# Nanobody Variants Against a DUF4286 Protein

The target is a DUF4286 domain-containing protein from Xanthomonadaceae.

Target sequence: MSAHCAGGVVYEVTLDLDGAIADEYLQWLRAHIAEICALPGFLGADLHETLEPSAPDGRIGLCVQYRLRDRAALEDYLREHAPRLRADGMARFGGRFNASRRVLRTLPR

Starting nanobody, numbered sequentially rather than by an antibody scheme: QLQLVESGGGLVQAGGSMRLSCAASRNIADDLVGWHRQAPGKQRELVAKINKGTPSYADSVKGRFTISRDNTKNTVYLQMNSLKVEDTAVYYCAAIAFEKFRKYWGQGTQVTVSS

This is the structural model for those sequences.
Amino acid sequence: MSAHCAGGVVYEVTLDLDGAIADEYLQWLRAHIAEICALPGFLGADLHETLEPSAPDGRIGLCVQYRLRDRAALEDYLREHAPRLRADGMARFGGRFNASRRVLRTLPR
Amino acid sequence: QLQLVESGGGLVQAGGSMRLSCAASRNIADDLVGWHRQAPGKQRELVAKINKGTPSYADSVKGRFTISRDNTKNTVYLQMNSLKVEDTAVYYCAAIAFEKFRKYWGQGTQVTVSS
Repeated sequence: MSAHCAGGVVYEVTLDLDGAIADEYLQWLRAHIAEICALPGFLGADLHETLEPSAPDGRIGLCVQYRLRDRAALEDYLREHAPRLRADGMARFGGRFNASRRVLRTLPR
Repeated sequence: QLQLVESGGGLVQAGGSMRLSCAASRNIADDLVGWHRQAPGKQRELVAKINKGTPSYADSVKGRFTISRDNTKNTVYLQMNSLKVEDTAVYYCAAIAFEKFRKYWGQGTQVTVSS
């Protein structure tokens, strides 16, 4: 089946952060998500608090799901923009958060 | 929902100036607002954006274009100076809603720079 012709791509970033920085981090994060969504190939994003697994005491879990047109758009982002944007977060909050990432394809209906 | 309406386009001679306006149907002070352009046969490109009062510009327009915002009128402007023939394009206003990160586009306004 030509399944990949119809489906977009979701780039998921799971964040685990020090609860002491949560308010400052969230203000920064919302502006950061908007900057990323302005790039070519991004359709939008959703921001969530991670409920399970629950964060250890003193930590907050967040999850951002970016929607992209296709895999090629994500590859362009990872090559052309991600190093700068990841460095910005590290410079501001390094040592106070962890990030993990996965890539999903939206299946055809 | 958010509606965006561009105005101010038209014909201008090279070296001239023009101001585009993007009127929004609600307060957009917290939204990322940008101006994009699409020349015939080319892909749409971002030329200027403003995010919470911080502007940024594509290299091709830096020093010539200025993006600004009037929050009392829910309007974002693009002041275009020292216009070149290669600035000829349809210019689109776009916004990314701060809360749900959805993109909204205006209808576009034609800018034609004659030599």

All structures and outcomes here are computed predictions, with nothing measured in a lab.

## Trial 1

In the nanobody's CDR3, Phe98 rests against target Arg30, Glu99 grazes that same arginine, and Phe101 lies against target Arg30, Ile33 and Ala45. What follows from mutating Phe98 to Pro, Glu99 to Asp and Phe101 to Asn together?

Binding is predicted to weaken greatly, so the starting design remains the parent sequence. The variant cannot be placed reliably on the target. Losing both aromatic rings probably removes much of the loop's packing surface, though no single mutation can be blamed.

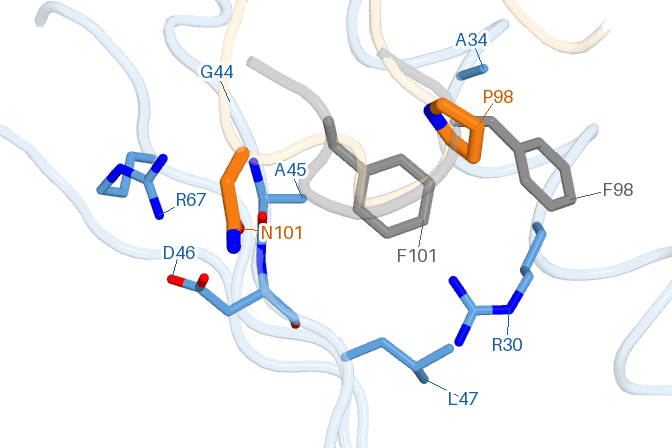
Phe101 to Asn and Phe98 to Pro, overlaid on the parent's pose near target Arg30, Ala34 and Ala45, with old side chains gray, new ones orange and target residues blue. These views use one predicted model apiece and draw its polar contacts as dashes; the description keeps to bonds found in a majority of the models.

## Trial 2

Ile96 in CDR3 sits against Ala34, Cys37 and Ala38 on a target helix. How does Ile96 to Leu, which rearranges the same atoms, affect the design?

The predicted loss is large, and Ile96 stays. No dependable complex emerges. Leucine branches farther from the backbone than isoleucine, which may put bulk where the helix leaves no room.

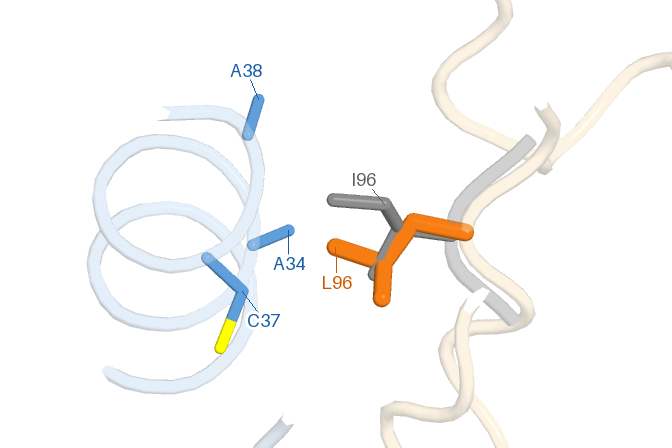
Ile96 to Leu beside target Ala34, Cys37 and Ala38.

## Trial 3

Lys103 in CDR3 donates hydrogen bonds to the backbone of target Cys37 and Phe42, where the helix gives way to a loop. What does Lys103 to Tyr do?

Predicted affinity decreases sharply, and the mutation is dropped. The nanobody's position becomes uncertain. A rigid ring bearing a hydroxyl is probably ill suited to reaching the carbonyl oxygens that lysine's flexible tip engages.

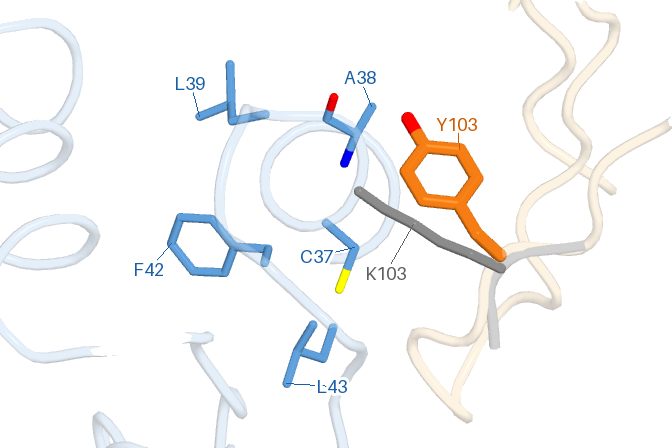
Lys103 to Tyr, overlaid on the parent's pose near target Cys37, Ala38 and Phe42.

## Trial 4

Leu32 in CDR1 contacts target Ala34, Glu35 and Ala38. How does the design respond to Leu32 to Arg?

The mutation is predicted to diminish binding severely, so Leu32 is retained. No trustworthy binding arrangement is found. Although arginine could in principle pair with target Glu35, its length and charge may fit poorly against the neighboring alanines.

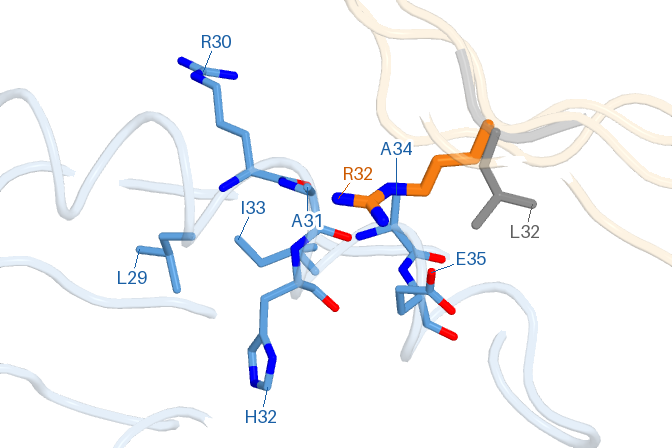
Leu32 to Arg, overlaid on the parent's pose near target Ala31, Ala34 and Glu35.

## Trial 5

Ile96 to Val trims a carbon from the CDR3 side chain facing target Ala34, Cys37 and Ala38. What is the effect?

This is predicted to strengthen binding, and the variant becomes the parent sequence. Val96 keeps the same partners. Elsewhere, nanobody Phe101 gains a backbone-to-backbone hydrogen bond with target Ala45, and nanobody Lys103 adds a hydrogen bond to the backbone of target Ala38. Valine preserves isoleucine's early branch with less bulk, which may let CDR3 settle closer.

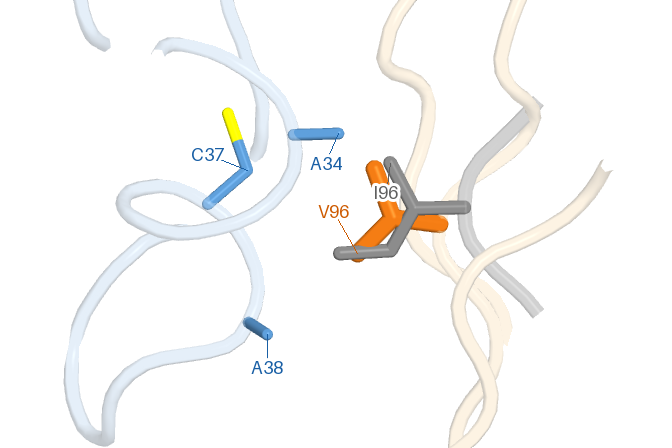
Ile96 to Val beside target Ala34, Cys37 and Ala38.

## Trial 6

With Val96 in the nanobody, its Leu32 still meets target Ala34, Glu35 and Ala38. How does Leu32 to Arg fare in this background?

Again there is a large predicted loss, and the parent sequence stands. The complex is too uncertain to inspect, but the repeated result suggests that arginine suits this site poorly whether isoleucine or valine occupies position 96.

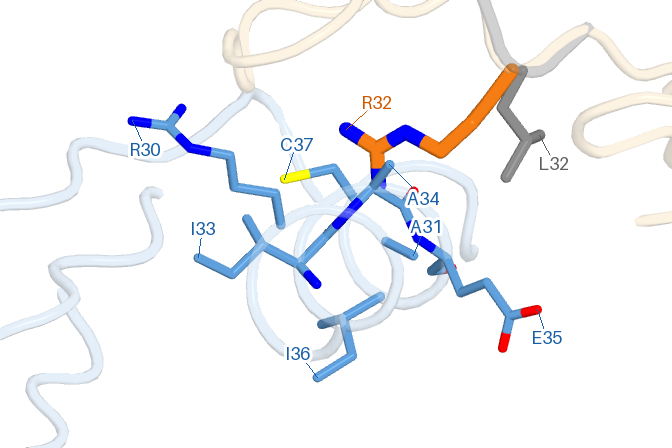
Leu32 to Arg, overlaid on the parent's pose near target Ala34, Glu35 and Cys37.

## Trial 7

Phe101 in CDR3 lies against target Arg30, Ile33 and Ala45, and its backbone bonds to that of Ala45. What comes of Phe101 to Val?

Binding is predicted to weaken drastically, so Phe101 is kept. The variant has no well-defined placement. Valine is hydrophobic too, but is probably too short to cover the surface that the ring spans between helix and strand.

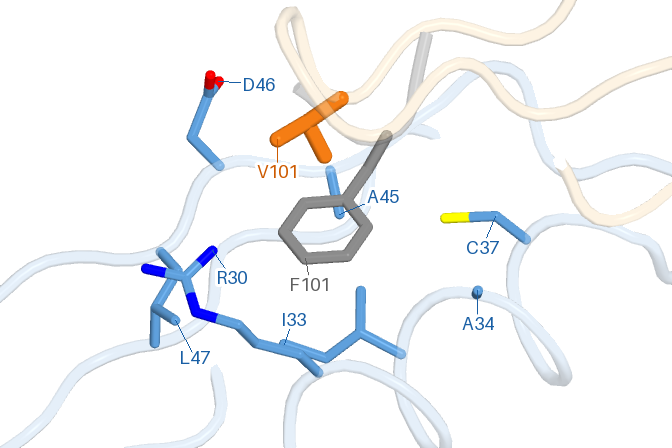
Phe101 to Val, overlaid on the parent's pose near target Arg30, Ile33 and Ala45.

## Trial 8

In the parent sequence, Asn51 of CDR2 only brushes target Glu35. What happens with Asn51 to Phe?

Predicted affinity increases greatly, and Phe51 joins the parent sequence. Its ring lies across target Ala31, Ala34 and Glu35. Nanobody Phe98 also gains contact with target Ala31 and Ala34, while nanobody Leu32 gives up Ala34. The small alanines probably leave a flat, nonpolar patch that a ring covers better than a short amide.

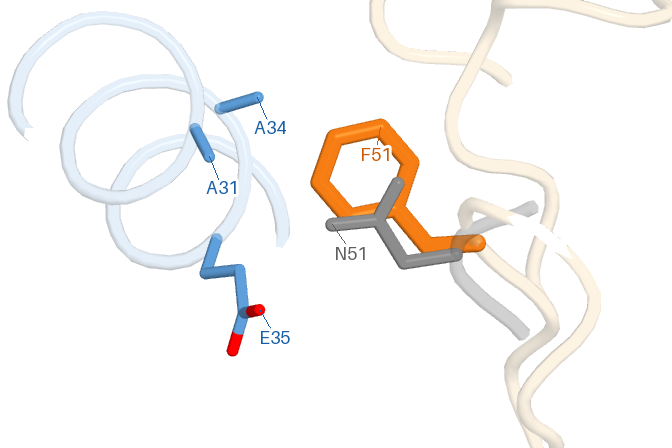
Asn51 to Phe beside target Ala31, Ala34 and Glu35.

## Trial 9

Leu32 in CDR1 now rests against target Glu35 and Ala38. What does a ring do here, through Leu32 to Tyr?

It brings a steep predicted loss and is not carried forward. No reliable interface is modelled. Tyrosine and arginine are both larger and more polar than leucine, so their results suggest a confined, nonpolar space.

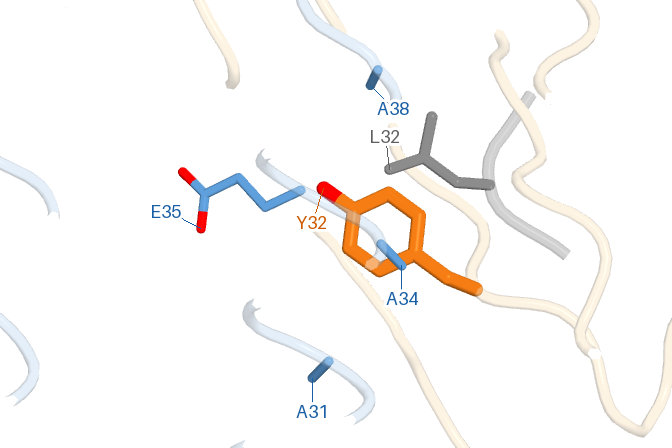
Leu32 to Tyr near target Ala31, Ala34, Glu35 and Ala38.

## Trial 10

Lys52 in CDR2 makes only glancing contact with target Ala31. How much does Lys52 to Ile matter?

It is predicted to diminish binding greatly, and the parent sequence is unchanged. Ile52 skims target Ala31 much as lysine does, so the contacts do not explain the result. A branched, hydrophobic residue might sit poorly in this part of the loop.

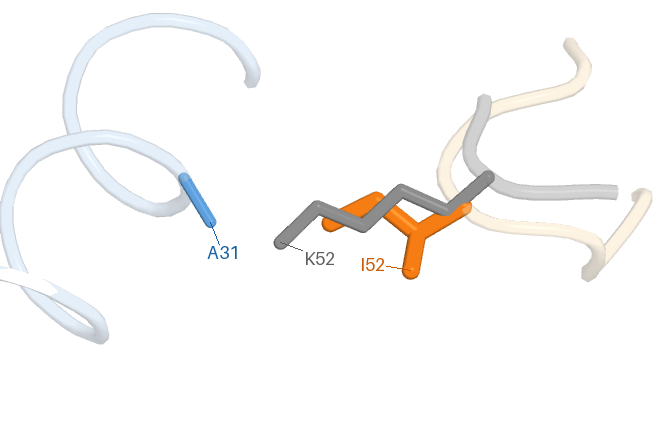
Lys52 to Ile near target Ala31.

## Trial 11

Lys103 in CDR3 now hydrogen-bonds to the backbone of target Cys37, Ala38, Leu39 and Phe42, while leaning on Cys37 and Ala38. What results from Lys103 to Arg?

Despite the conserved charge, predicted affinity decreases steeply, and lysine stays. The variant's docking is uncertain. Carbonyls at the end of a helix can cluster around a compact ammonium group, and arginine's broad, flat tip may not fit among them.

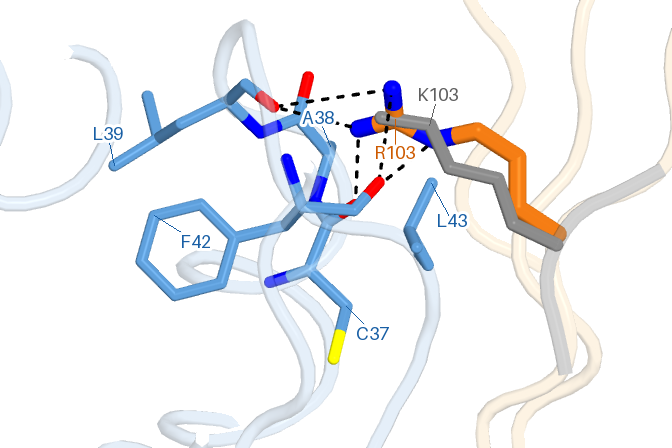
Lys103 to Arg near target Cys37, Ala38, Leu39 and Phe42.

## Trial 12

Nanobody Phe51 covers target Ala31, Ala34 and Glu35, nanobody Val96 meets target Ala34, Cys37 and Ala38, and nanobody Lys103 bonds to the backbone around the helix end. What is the joint effect of Phe51 to Ile, Val96 to Leu and Lys103 to Arg?

The combination gives a large predicted loss and is discarded. Its contacts cannot be read with confidence. Leu96 and Arg103 each fare badly alone, so either could account for this, and the effect of Ile51 remains unknown.

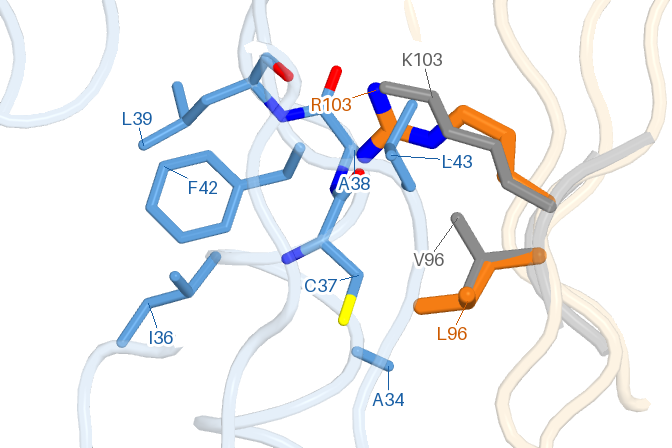
Lys103 to Arg and Val96 to Leu, overlaid on the parent's pose near target Ala34, Cys37, Ala38 and Phe42.

## Trial 13

Lys52 to Asp reverses the charge of the CDR2 residue that grazes target Ala31. Where does that leave the design?

Binding is predicted to weaken, though less than with isoleucine, and the mutation is set aside. Asp52 has no consistent target contact. Its negative charge may be unwelcome on a loop facing target Glu35, but the contacts establish no cause.

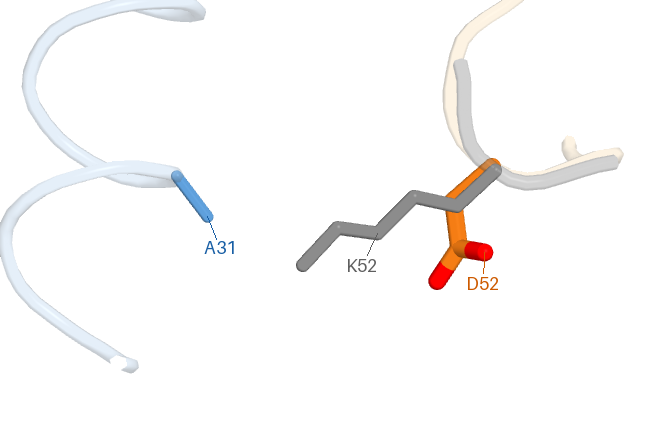
Lys52 to Asp near target Ala31.

## Trial 14

At the same CDR2 position, lightly touching target Ala31, what does Lys52 to Arg do?

Predicted affinity is essentially unchanged, and the parent sequence keeps lysine. Arg52 makes no lasting contact with the target, which suggests that the brush with Ala31 is dispensable and that another long, polar side chain serves equally well.

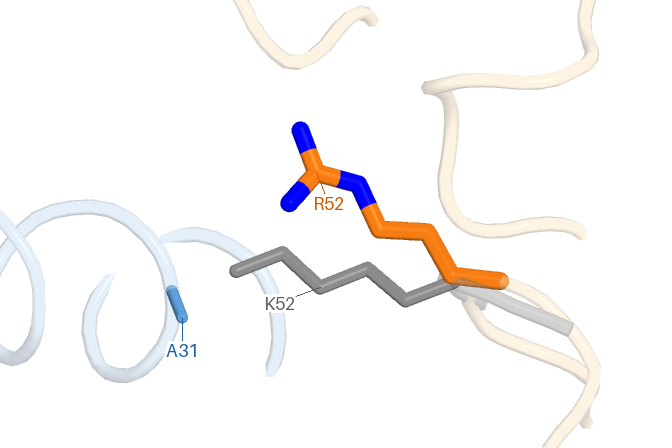
Lys52 to Arg near target Ala31.

## Trial 15

Ile28 in CDR1 has no regular target partner, Lys52 in CDR2 grazes target Ala31, and Lys100 in CDR3 just reaches target Ala45. How do Ile28 to Val, Lys52 to Gln and Lys100 to Ser perform together?

They are predicted to boost binding, and all three enter the parent sequence. Val28 still lacks a partner, Gln52 and Ser100 keep the same faint contacts, and nanobody Phe98 loses its packing against target Ala31. None of this explains the gain, and no mutation can be credited alone. Position 52 evidently needs no positive charge in this setting.

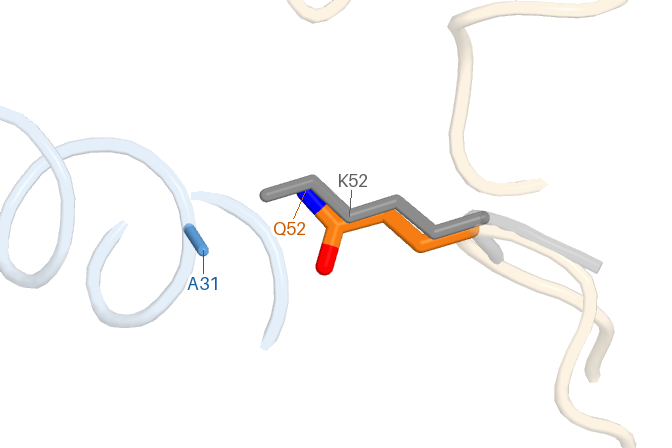
Lys52 to Gln near target Ala31.

## Trial 16

Thr54 in CDR2 has no persistent target contact. In CDR3, Glu99 skims target Arg30, while Lys103 bonds to the backbone of target Cys37, Ala38, Leu39 and Phe42 and leans on Cys37 and Ala38. What follows from Thr54 to Glu, Glu99 to Tyr and Lys103 to Asn?

The result is a predicted loss, so none is kept. Glu54 and Tyr99 do not engage the target consistently. Asn103 retains only the hydrogen bonds to target Cys37 and Phe42, and nanobody Lys49 trades its salt bridge with target Glu35 for simple packing. Asparagine's shorter reach is a plausible cause, though the other mutations may contribute.

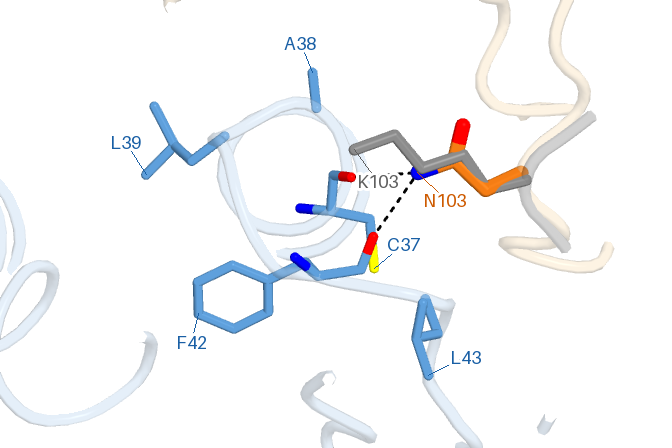
Lys103 to Asn near target Cys37, Ala38, Leu39 and Phe42.

## Trial 17

Phe51 in CDR2 spans target Ala31, Ala34 and Glu35. How does Phe51 to Leu compare?

It is predicted to weaken binding sharply, and Phe51 stays. Leu51 reaches target Ala31 and Glu35 but misses Ala34. Nanobody Leu32 picks up that alanine, while nanobody Phe98 shifts from it to target Ala31. The nanobody's Lys49 now merely touches target Glu35 without a salt bridge, and its Phe101 loses the backbone bond to target Ala45. The ring at position 51 thus appears to help seat the whole interface.

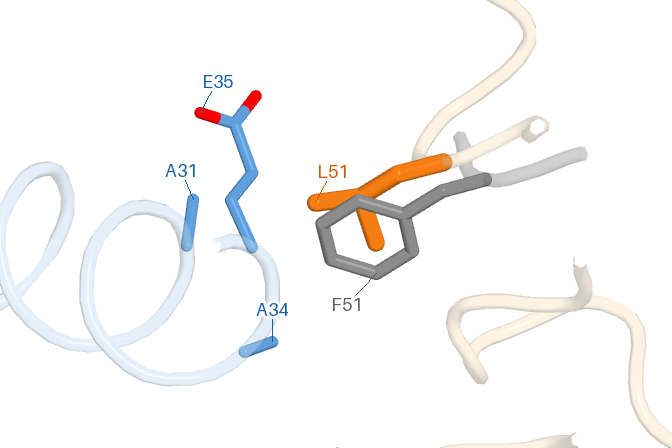
Phe51 to Leu beside target Ala31, Ala34 and Glu35.

## What the predictions favor

The best design comes from trial 15. It carries Ile28 to Val, Asn51 to Phe, Lys52 to Gln, Ile96 to Val and Lys100 to Ser, for a large predicted gain over the start.

Final sequence: QLQLVESGGGLVQAGGSMRLSCAASRNVADDLVGWHRQAPGKQRELVAKIFQGTPSYADSVKGRFTISRDNTKNTVYLQMNSLKVEDTAVYYCAAVAFESFRKYWGQGTQVTVSS

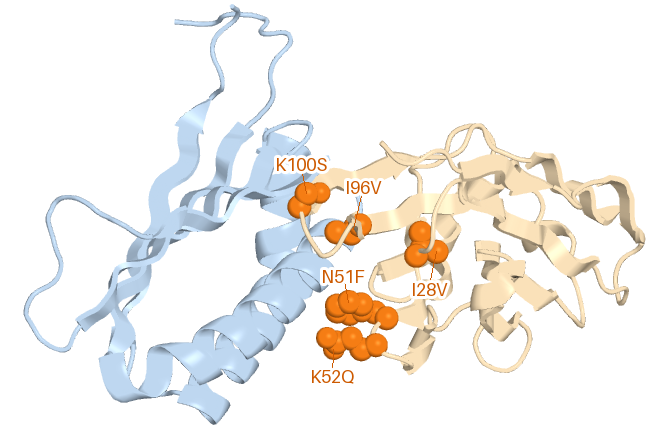
The final complex, with the target pale blue, the nanobody pale orange and side chains that differ from the start as orange spheres.

The predictions favor a close nonpolar fit over the target helix at Ala31, Ala34, Cys37 and Ala38. The nanobody supplies it with phenylalanine at 51, a compact valine at 96 and leucine at 32. Its Phe98 and Phe101 extend the cover to target Arg30, with Phe101 also reaching target Ile33 and bonding to the backbone of Ala45. Lysines provide polar anchors: nanobody Lys103 engages the carbonyls around the helix end, and Lys49, never itself varied, forms a salt bridge with target Glu35.

The predictions disfavor arginine or tyrosine at nanobody position 32, leucine at 96, smaller side chains at 51 or 101, and bulkier replacements for Lys103, even arginine. At the peripheral position 52, they accept long, polar side chains and argue against isoleucine or aspartate.